The binder covered a surface of immunity protein 22, from a Bacillaceae polymorphic toxin system, where aromatic and acidic side chains lie close together. A helix and the loop after it presented tyrosines, phenylalanines and glutamates, and a neighbouring strand added aspartates among hydrophobic residues.

Target sequence: MNTNELRVWAEMHNIEKETIDGFWYYIKSFEEEEGEPFFEGNIDKDKLELTLNGVGLFIDAWSKDSYFQFGFDYVISYLPVIYKGQNLGTYKMFFKLDGEIFDDTFSPF

Starting minibinder, 93 residues: HLTPAEILEELIAEVEAALRRSPDEEEALELARRYFADNPKVAWLVPRSIRNAFYAVYRRNPNASKEEVRDHVIGALERLLARIRAEEEAERQ

Modelled complex:
């Protein structure tokens, strides 16, 4: 699959919308489960800048004996979380090639 | 033919043993992915709960002991187990 085909795939599966929605669910889920704010300091969530930075196709299980892999190819979306010009971290969402979400993570900066 | 709750019970035991040796987040995540490979809905929730627990415990105390990390991660998984059991019970009625 070339990058033009990946772009069409990402539009077909609403990757940007799903990633942004997934970020808000991630934050809400954390705050409900841990009982504390996800971001330290008095972050005004209305001022967060959320723009999809990239989409990557990953060939997983390059060899049959790959350890610590999912065992299938997937797409990763990258959503930097910017607040007043500062990068707070990157939210990533993981998609099977049929569009099913199977993982997400946040890496603080 | 284990239910998601029964699989999570087995996973909790394995994660607890792993975290007793070392507070290794990636090892815990790999166990979760392996145990839930064929349960896509729960497969998403379980690694997220582990990641959130690790994030929270180290944010509260960057020098958290391995016992503190283990206790928090296991506590988070036990709370998730309770929610899954409740959902499975509701589906049977």

The binder's third helix supplied most of the starting interface, reaching from target Asp103 and Asp104 on the strand, across Tyr26 and Phe30 on the helix, to Glu36 and Glu40 in the loop. Each round compared one binder substitution with the working design, the best sequence up to that point. All structures and outcomes were predicted computationally, and none was checked by experiment.

## Round 1: position 49

Under the substitution of serine 49 to arginine, predicted affinity for the target went up. Ser49, on the third helix, had made no stable contact, whereas the arginine lay against target Glu33 and formed a salt bridge with it. A long, positive side chain apparently reached a carboxylate that serine could not. Arg49 was carried forward.

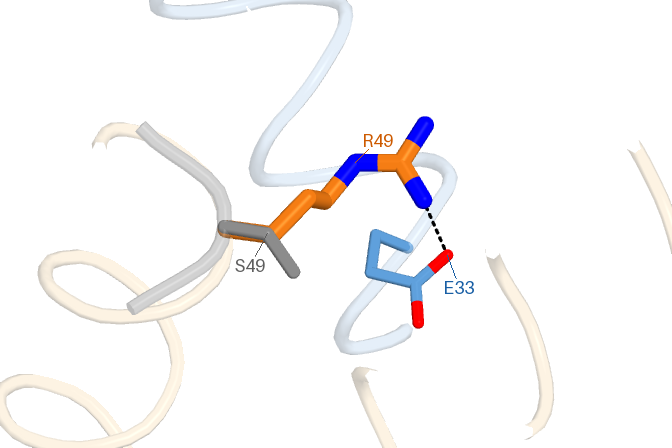
Serine 49 to arginine beside target Glu33, with the old side chain in gray, the new one in orange and target residues in blue. In every panel, a dashed line is a polar contact in that particular model; the description keeps to bonds found in a majority of the models.

## Round 2: position 53

Per the model, alanine 53 to glutamine probably impaired recognition of the target severely. Ala53, on the third helix, had only grazed target Glu34, and the variant could not be placed reliably. Crowding by the longer side chain was possible, but there were no contacts to confirm it. Alanine was kept.

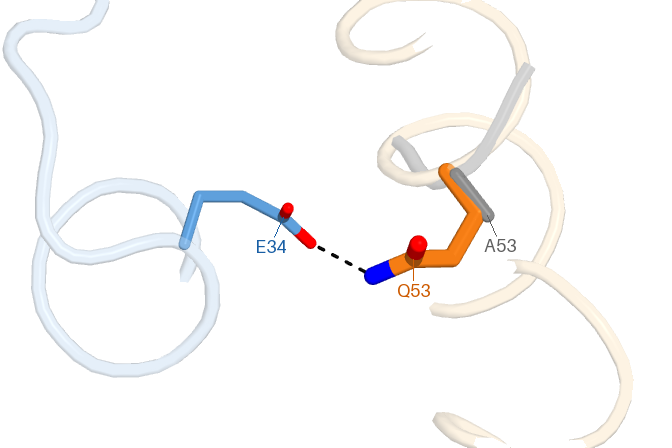
Alanine 53 to glutamine, with target Glu34.

## Round 3: position 49

With arginine 49 to asparagine, computed binding weakened. The salt bridge and packing against target Glu33 gave way to a marginal contact, as might be expected of a short, neutral amide. Arg49 stayed in the working design.

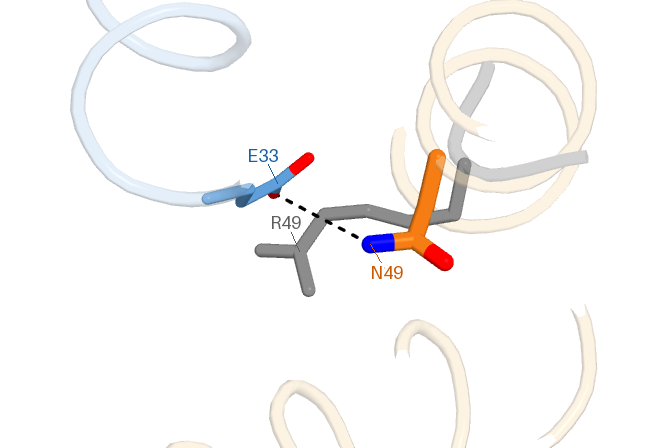
Arginine 49 to asparagine, with target Glu33.

## Round 4: position 59

The arginine 59 to histidine variant showed greatly reduced binding in the prediction. Arg59, late in the third helix, had formed salt bridges with target Glu36 and Glu40 and hydrogen bonds to the backbone of Pro37 and Phe38. No dependable complex emerged with histidine, which is shorter and mostly uncharged and probably could not engage this acidic loop. Arginine was retained.

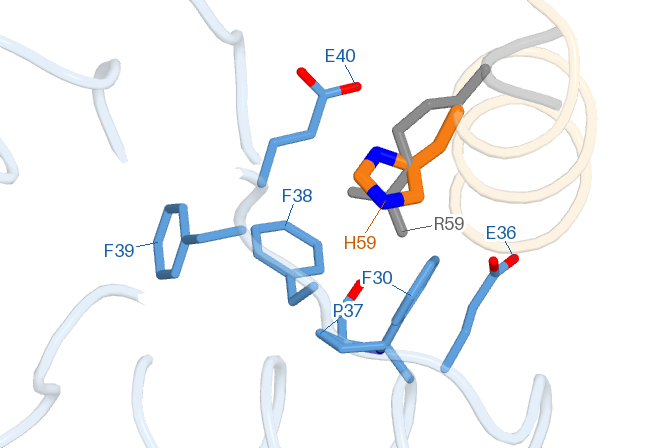
Arginine 59 to histidine, with target Phe30 and Glu36 through Glu40.

## Round 5: position 56

The main finding for alanine 56 to lysine was that it weakened the modelled interaction. Ala56, on the third helix, had rested on target Phe30 and Glu34. Lysine still met Phe30 and formed salt bridges with Glu34 and Glu36, but binder Arg60 and His72 lost their bonds to Glu34. New contacts from binder Arg79 to target Glu34 and from binder Glu30 to target Tyr67 apparently did not offset the disturbance. Alanine remained.

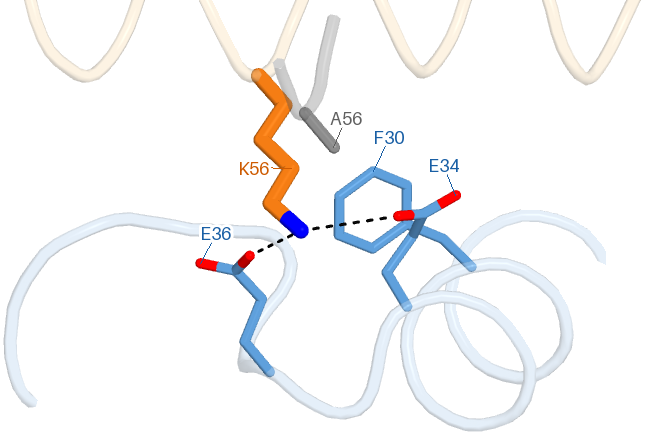
Alanine 56 to lysine, with target Phe30, Glu34 and Glu36.

## Round 6: position 51

The outcome of arginine 51 to methionine was a predicted loss of binding. From the third helix, Arg51 had engaged the target strand through a salt bridge with Asp103, a hydrogen bond to the Asp104 backbone and packing against Thr105. Methionine preserved only the packing, suggesting that the charged, hydrogen-bonding tip mattered. The substitution was dropped.

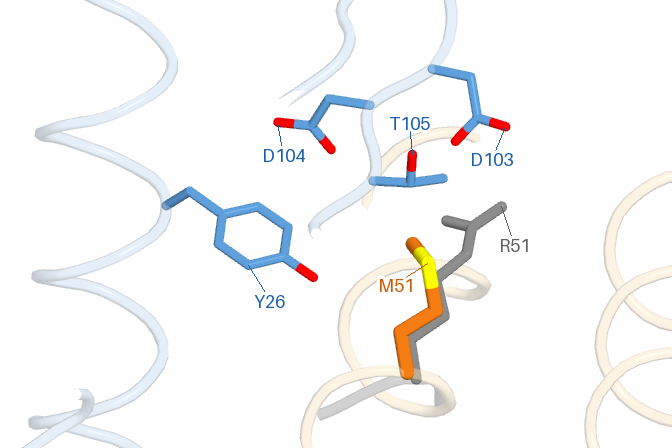
Arginine 51 to methionine, with target Tyr26, Asp103, Asp104 and Thr105.

## Round 7: position 56

Under alanine 56 to asparagine, computed affinity went down. Asparagine kept the contacts with target Phe30 and Glu34 and added a hydrogen bond to Glu34, but binder Arg60 lost its salt bridge to that glutamate. As with lysine, a larger residue seemed to gain its bond at a neighbour's expense. Ala56 was kept.

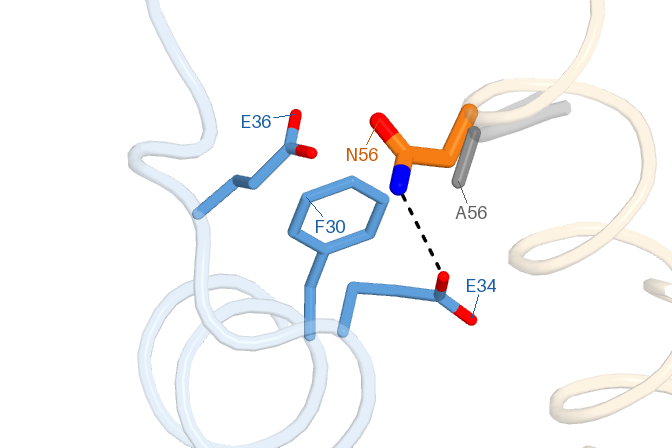
Alanine 56 to asparagine, with target Phe30, Glu34 and Glu36.

## Round 8: position 51

According to the model, arginine 51 to glutamate probably impaired recognition. Glutamate formed hydrogen bonds with target Tyr26 and Thr105, but the links to Asp103 and the Asp104 backbone disappeared, as they had with methionine. A negative charge near these aspartates may also have been repelled. Arg51 was retained.

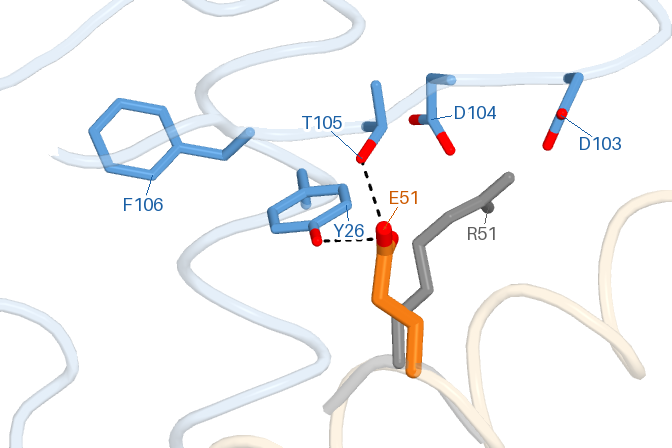
Arginine 51 to glutamate, with target Tyr26 and Asp103 through Phe106.

## Round 9: position 59

With arginine 59 to tyrosine, predicted binding weakened. The variant's placement was too uncertain for its contacts to be read. Like histidine, a tyrosine ring presumably could not reproduce arginine's pairing with target Glu36 and Glu40 while also bonding to the loop backbone. The working design was unchanged.

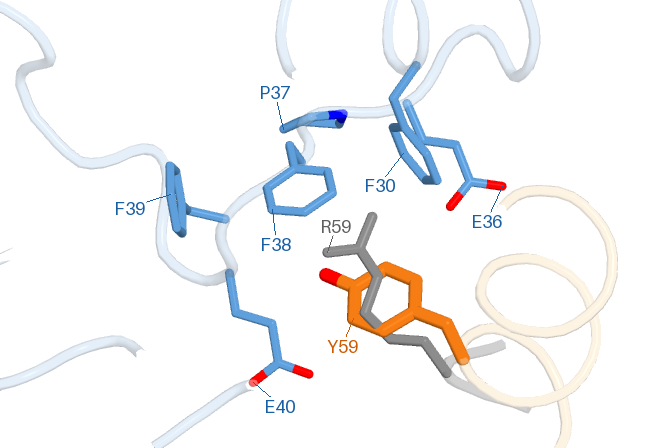
Arginine 59 to tyrosine, with target Phe30 and Glu36 through Glu40.

## Round 10: position 30

The glutamate 30 to aspartate variant showed essentially unchanged binding in the model. Binder Glu30, on the second helix, had only brushed target Tyr67, and the shorter aspartate made no lasting contact. This peripheral touch appeared to contribute little, and glutamate was left in place.

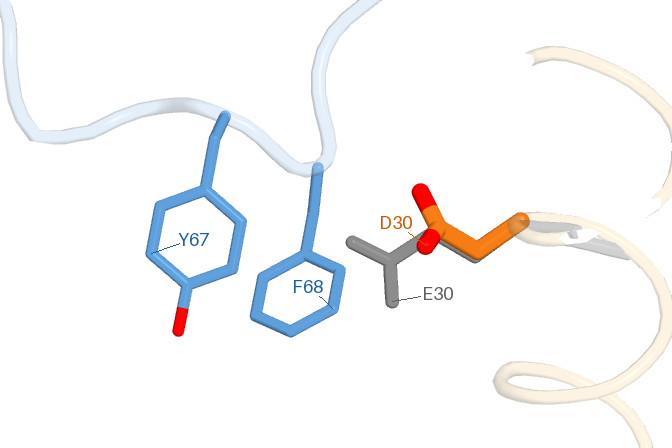
Glutamate 30 to aspartate, with target Tyr67 and Phe68.

## Round 11: position 40

The point to note about proline 40 to histidine was that it left the predicted interaction much as it was. Pro40, in a binder loop, had made glancing contact with target Glu100, and histidine found no consistent partner. Little was lost or gained at the interface, and proline stayed.

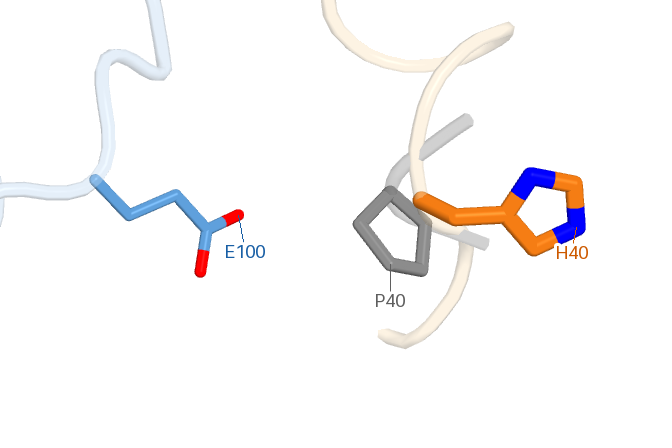
Proline 40 to histidine, with target Glu100.

## Round 12: position 44

The outcome of tryptophan 44 to methionine was a gain in computed binding. Trp44, early in the third helix, had lain against target Met93, Ile101, Phe102, Asp103 and Asp104. Methionine kept all but Met93, so the contacts alone did not explain the gain. A flexible hydrophobic chain may have fitted the strand more easily than a rigid indole. Met44 entered the working design.

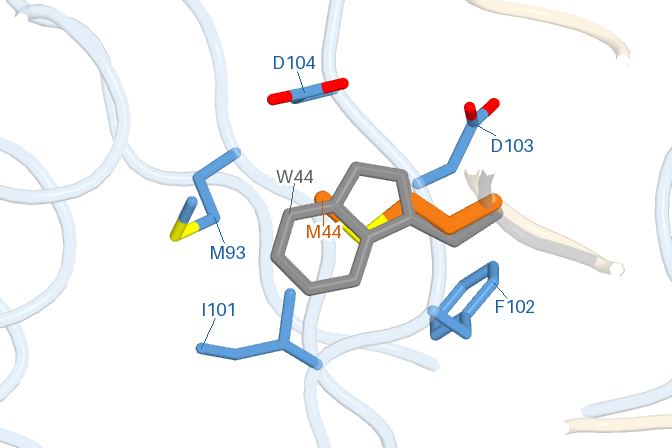
Tryptophan 44 to methionine, with target Met93 and Ile101 through Asp104.

## Round 13: position 49

Under arginine 49 to lysine, modelled affinity fell. Lysine maintained the salt bridge with target Glu33 but no longer packed against it. Together with the serine and asparagine results, this suggested that the site rewarded both positive charge and the broad contact of a guanidinium group. Arginine was kept.

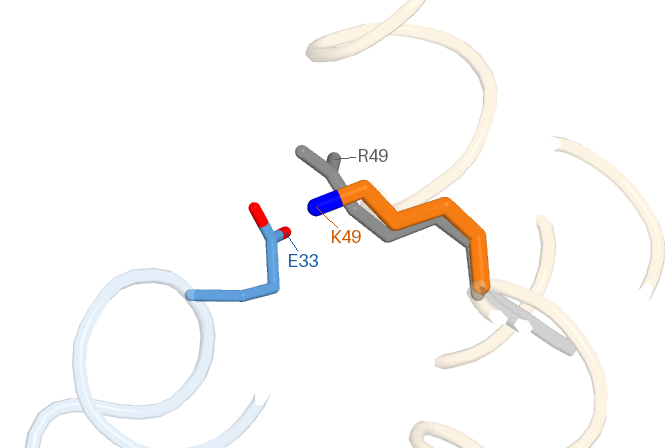
Arginine 49 to lysine, with target Glu33.

## Round 14: position 48

Per the model, arginine 48 to tyrosine probably impaired recognition to a large degree. Arg48, on the third helix, had leaned on target Tyr25 and Tyr26 while forming a salt bridge with Asp104. Tyrosine contacted Tyr26 and Ser29 and bonded to the Tyr26 backbone, but reached neither Tyr25 nor Asp104. Losing those partners on the target's helix and strand plausibly outweighed the new contacts. Arg48 remained.

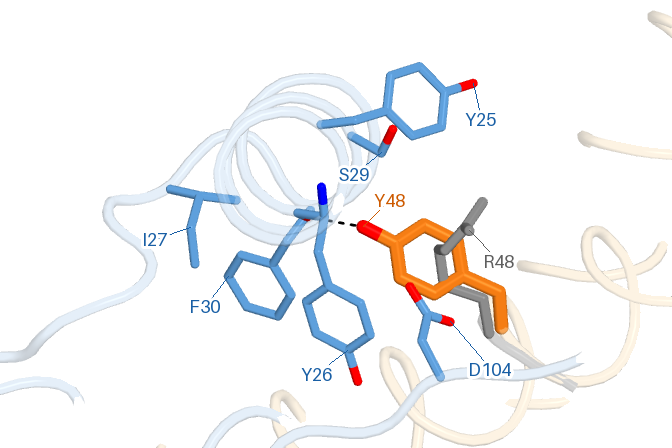
Arginine 48 to tyrosine, with target residues including Tyr25, Tyr26, Ser29 and Asp104.

## Round 15: position 44

With methionine 44 to asparagine, expected binding weakened. Close packing along target Ile101 to Asp104 dwindled to faint contact with Phe102, Asp103 and Asp104. The small polar amide seemed unable to cover a stretch that both methionine and tryptophan had covered. Met44 was retained.

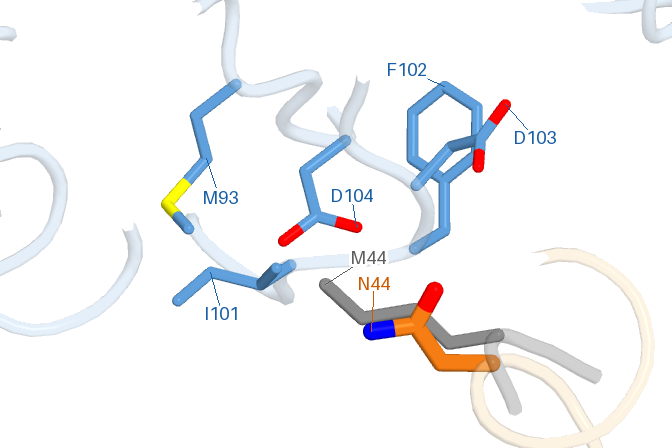
Methionine 44 to asparagine, with target Met93 and Ile101 through Asp104.

## Round 16: position 48

The arginine 48 to lysine variant showed sharply reduced predicted binding. Lysine preserved the contact with target Tyr26 and the salt bridge with Asp104, and binder Glu26 and Glu30 gained contacts with target Phe68 and Tyr67, respectively. As with tyrosine, however, target Tyr25 was lost. Arginine's flat guanidinium may suit this aromatic pair, although the contacts hardly accounted for so large a drop. Arginine stayed.

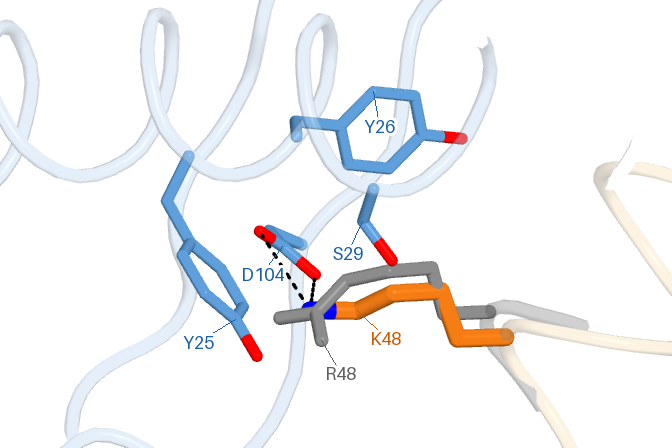
Arginine 48 to lysine, with target Tyr25, Tyr26, Ser29 and Asp104.

## Round 17: position 52

The key observation for asparagine 52 to leucine was that it strengthened the modelled interaction. In the working design, Asn52, midway along the third helix, had contacted only target Phe30. Leucine spread across Tyr26, Ser29 and Phe30, and binder Arg59 also came to rest on Phe30. A nonpolar side chain probably matched this largely aromatic patch better than an amide. Leu52 was carried forward.

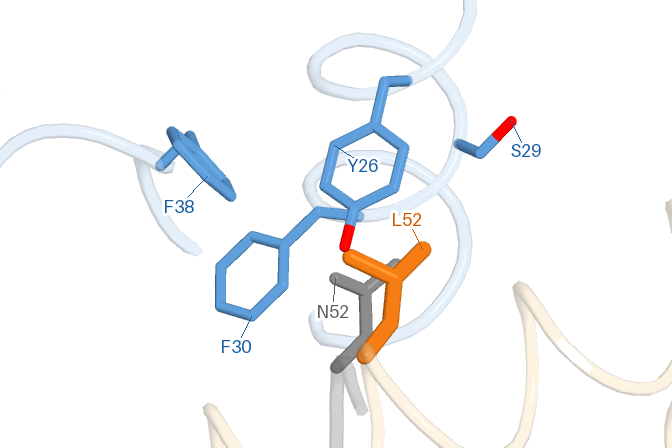
Asparagine 52 to leucine, with target Tyr26, Ser29, Phe30 and Phe38.

## Round 18: position 52

The outcome of leucine 52 to phenylalanine was a gain in predicted binding. Phenylalanine met the same target residues, Tyr26, Ser29 and Phe30, while binder Arg59 gave up its contact with Phe30. No new partner explained the gain, but the larger ring may have filled the patch more completely or interacted favorably with its aromatic neighbours. Phe52 was adopted.

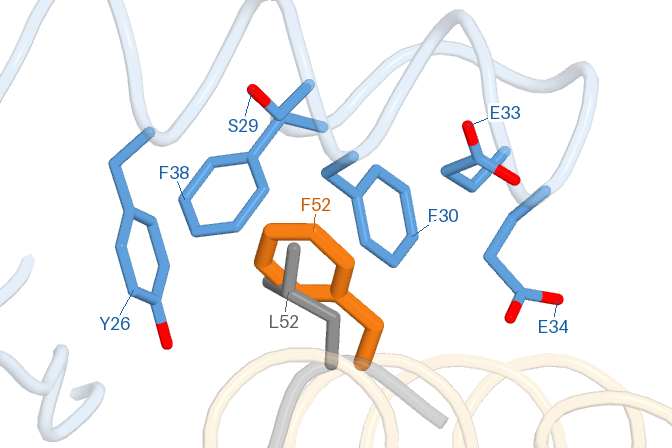
Leucine 52 to phenylalanine, with target residues including Tyr26, Ser29, Phe30 and Phe38.

## Round 19: position 40

Under proline 40 to histidine, now in a design carrying Met44 and Phe52, computed affinity held about steady. The loop proline had no persistent target contact, whereas histidine formed hydrogen bonds with target Lys96 and Glu100 and lay against the latter. Such bonds at the rim of an interface may do little more than replace bonds to water. Proline was kept.

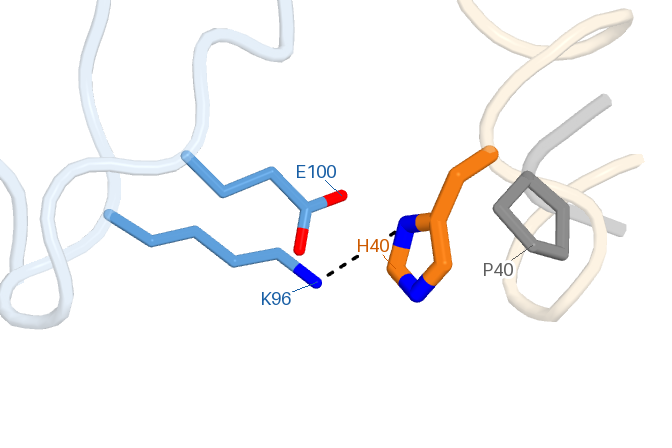
Proline 40 to histidine, with target Lys96 and Glu100.

## The resulting design

The best design overall combined serine 49 to arginine, tryptophan 44 to methionine and asparagine 52 to phenylalanine, the last by way of leucine. It was predicted to bind far better than the starting design, and its interface was modelled with confidence.

Final sequence: HLTPAEILEELIAEVEAALRRSPDEEEALELARRYFADNPKVAMLVPRRIRFAFYAVYRRNPNASKEEVRDHVIGALERLLARIRAEEEAERQ

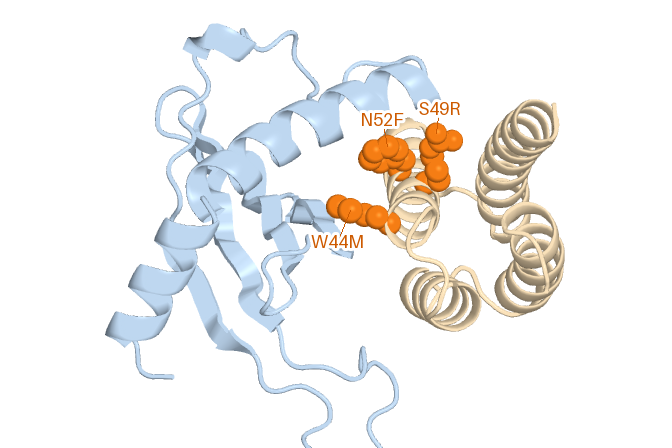
The whole final complex, with the target in pale blue, the binder in pale orange and side chains that differ from the start as orange spheres.

## What the target favored

The predictions favored a helix that placed nonpolar side chains on the target's aromatic patch and strand, with arginines reaching the surrounding carboxylates. Binder position 52 did best with an aromatic ring against target Tyr26 and Phe30, and position 44 with a flexible hydrophobic chain along Ile101 to Asp104. Binder Tyr55, on target Phe30, Phe38 and Pro108, and binder Arg60, paired with target Glu34 and Glu36, also formed part of the interface but were never varied.

Arginine was preferred at position 48 for target Tyr25, Tyr26 and Asp104, at 49 for Glu33, at 51 for Asp103 and the strand backbone, and at 59 for the acidic loop. The predictions argued against replacing these arginines, even with lysine at 48 or 49, and against a short polar residue at 44 or 52. They also disfavored enlarging the alanines at 53 and 56, even when the residue at 56 gained polar bonds. The substitutions tried at peripheral positions 30 and 40 made little predicted difference.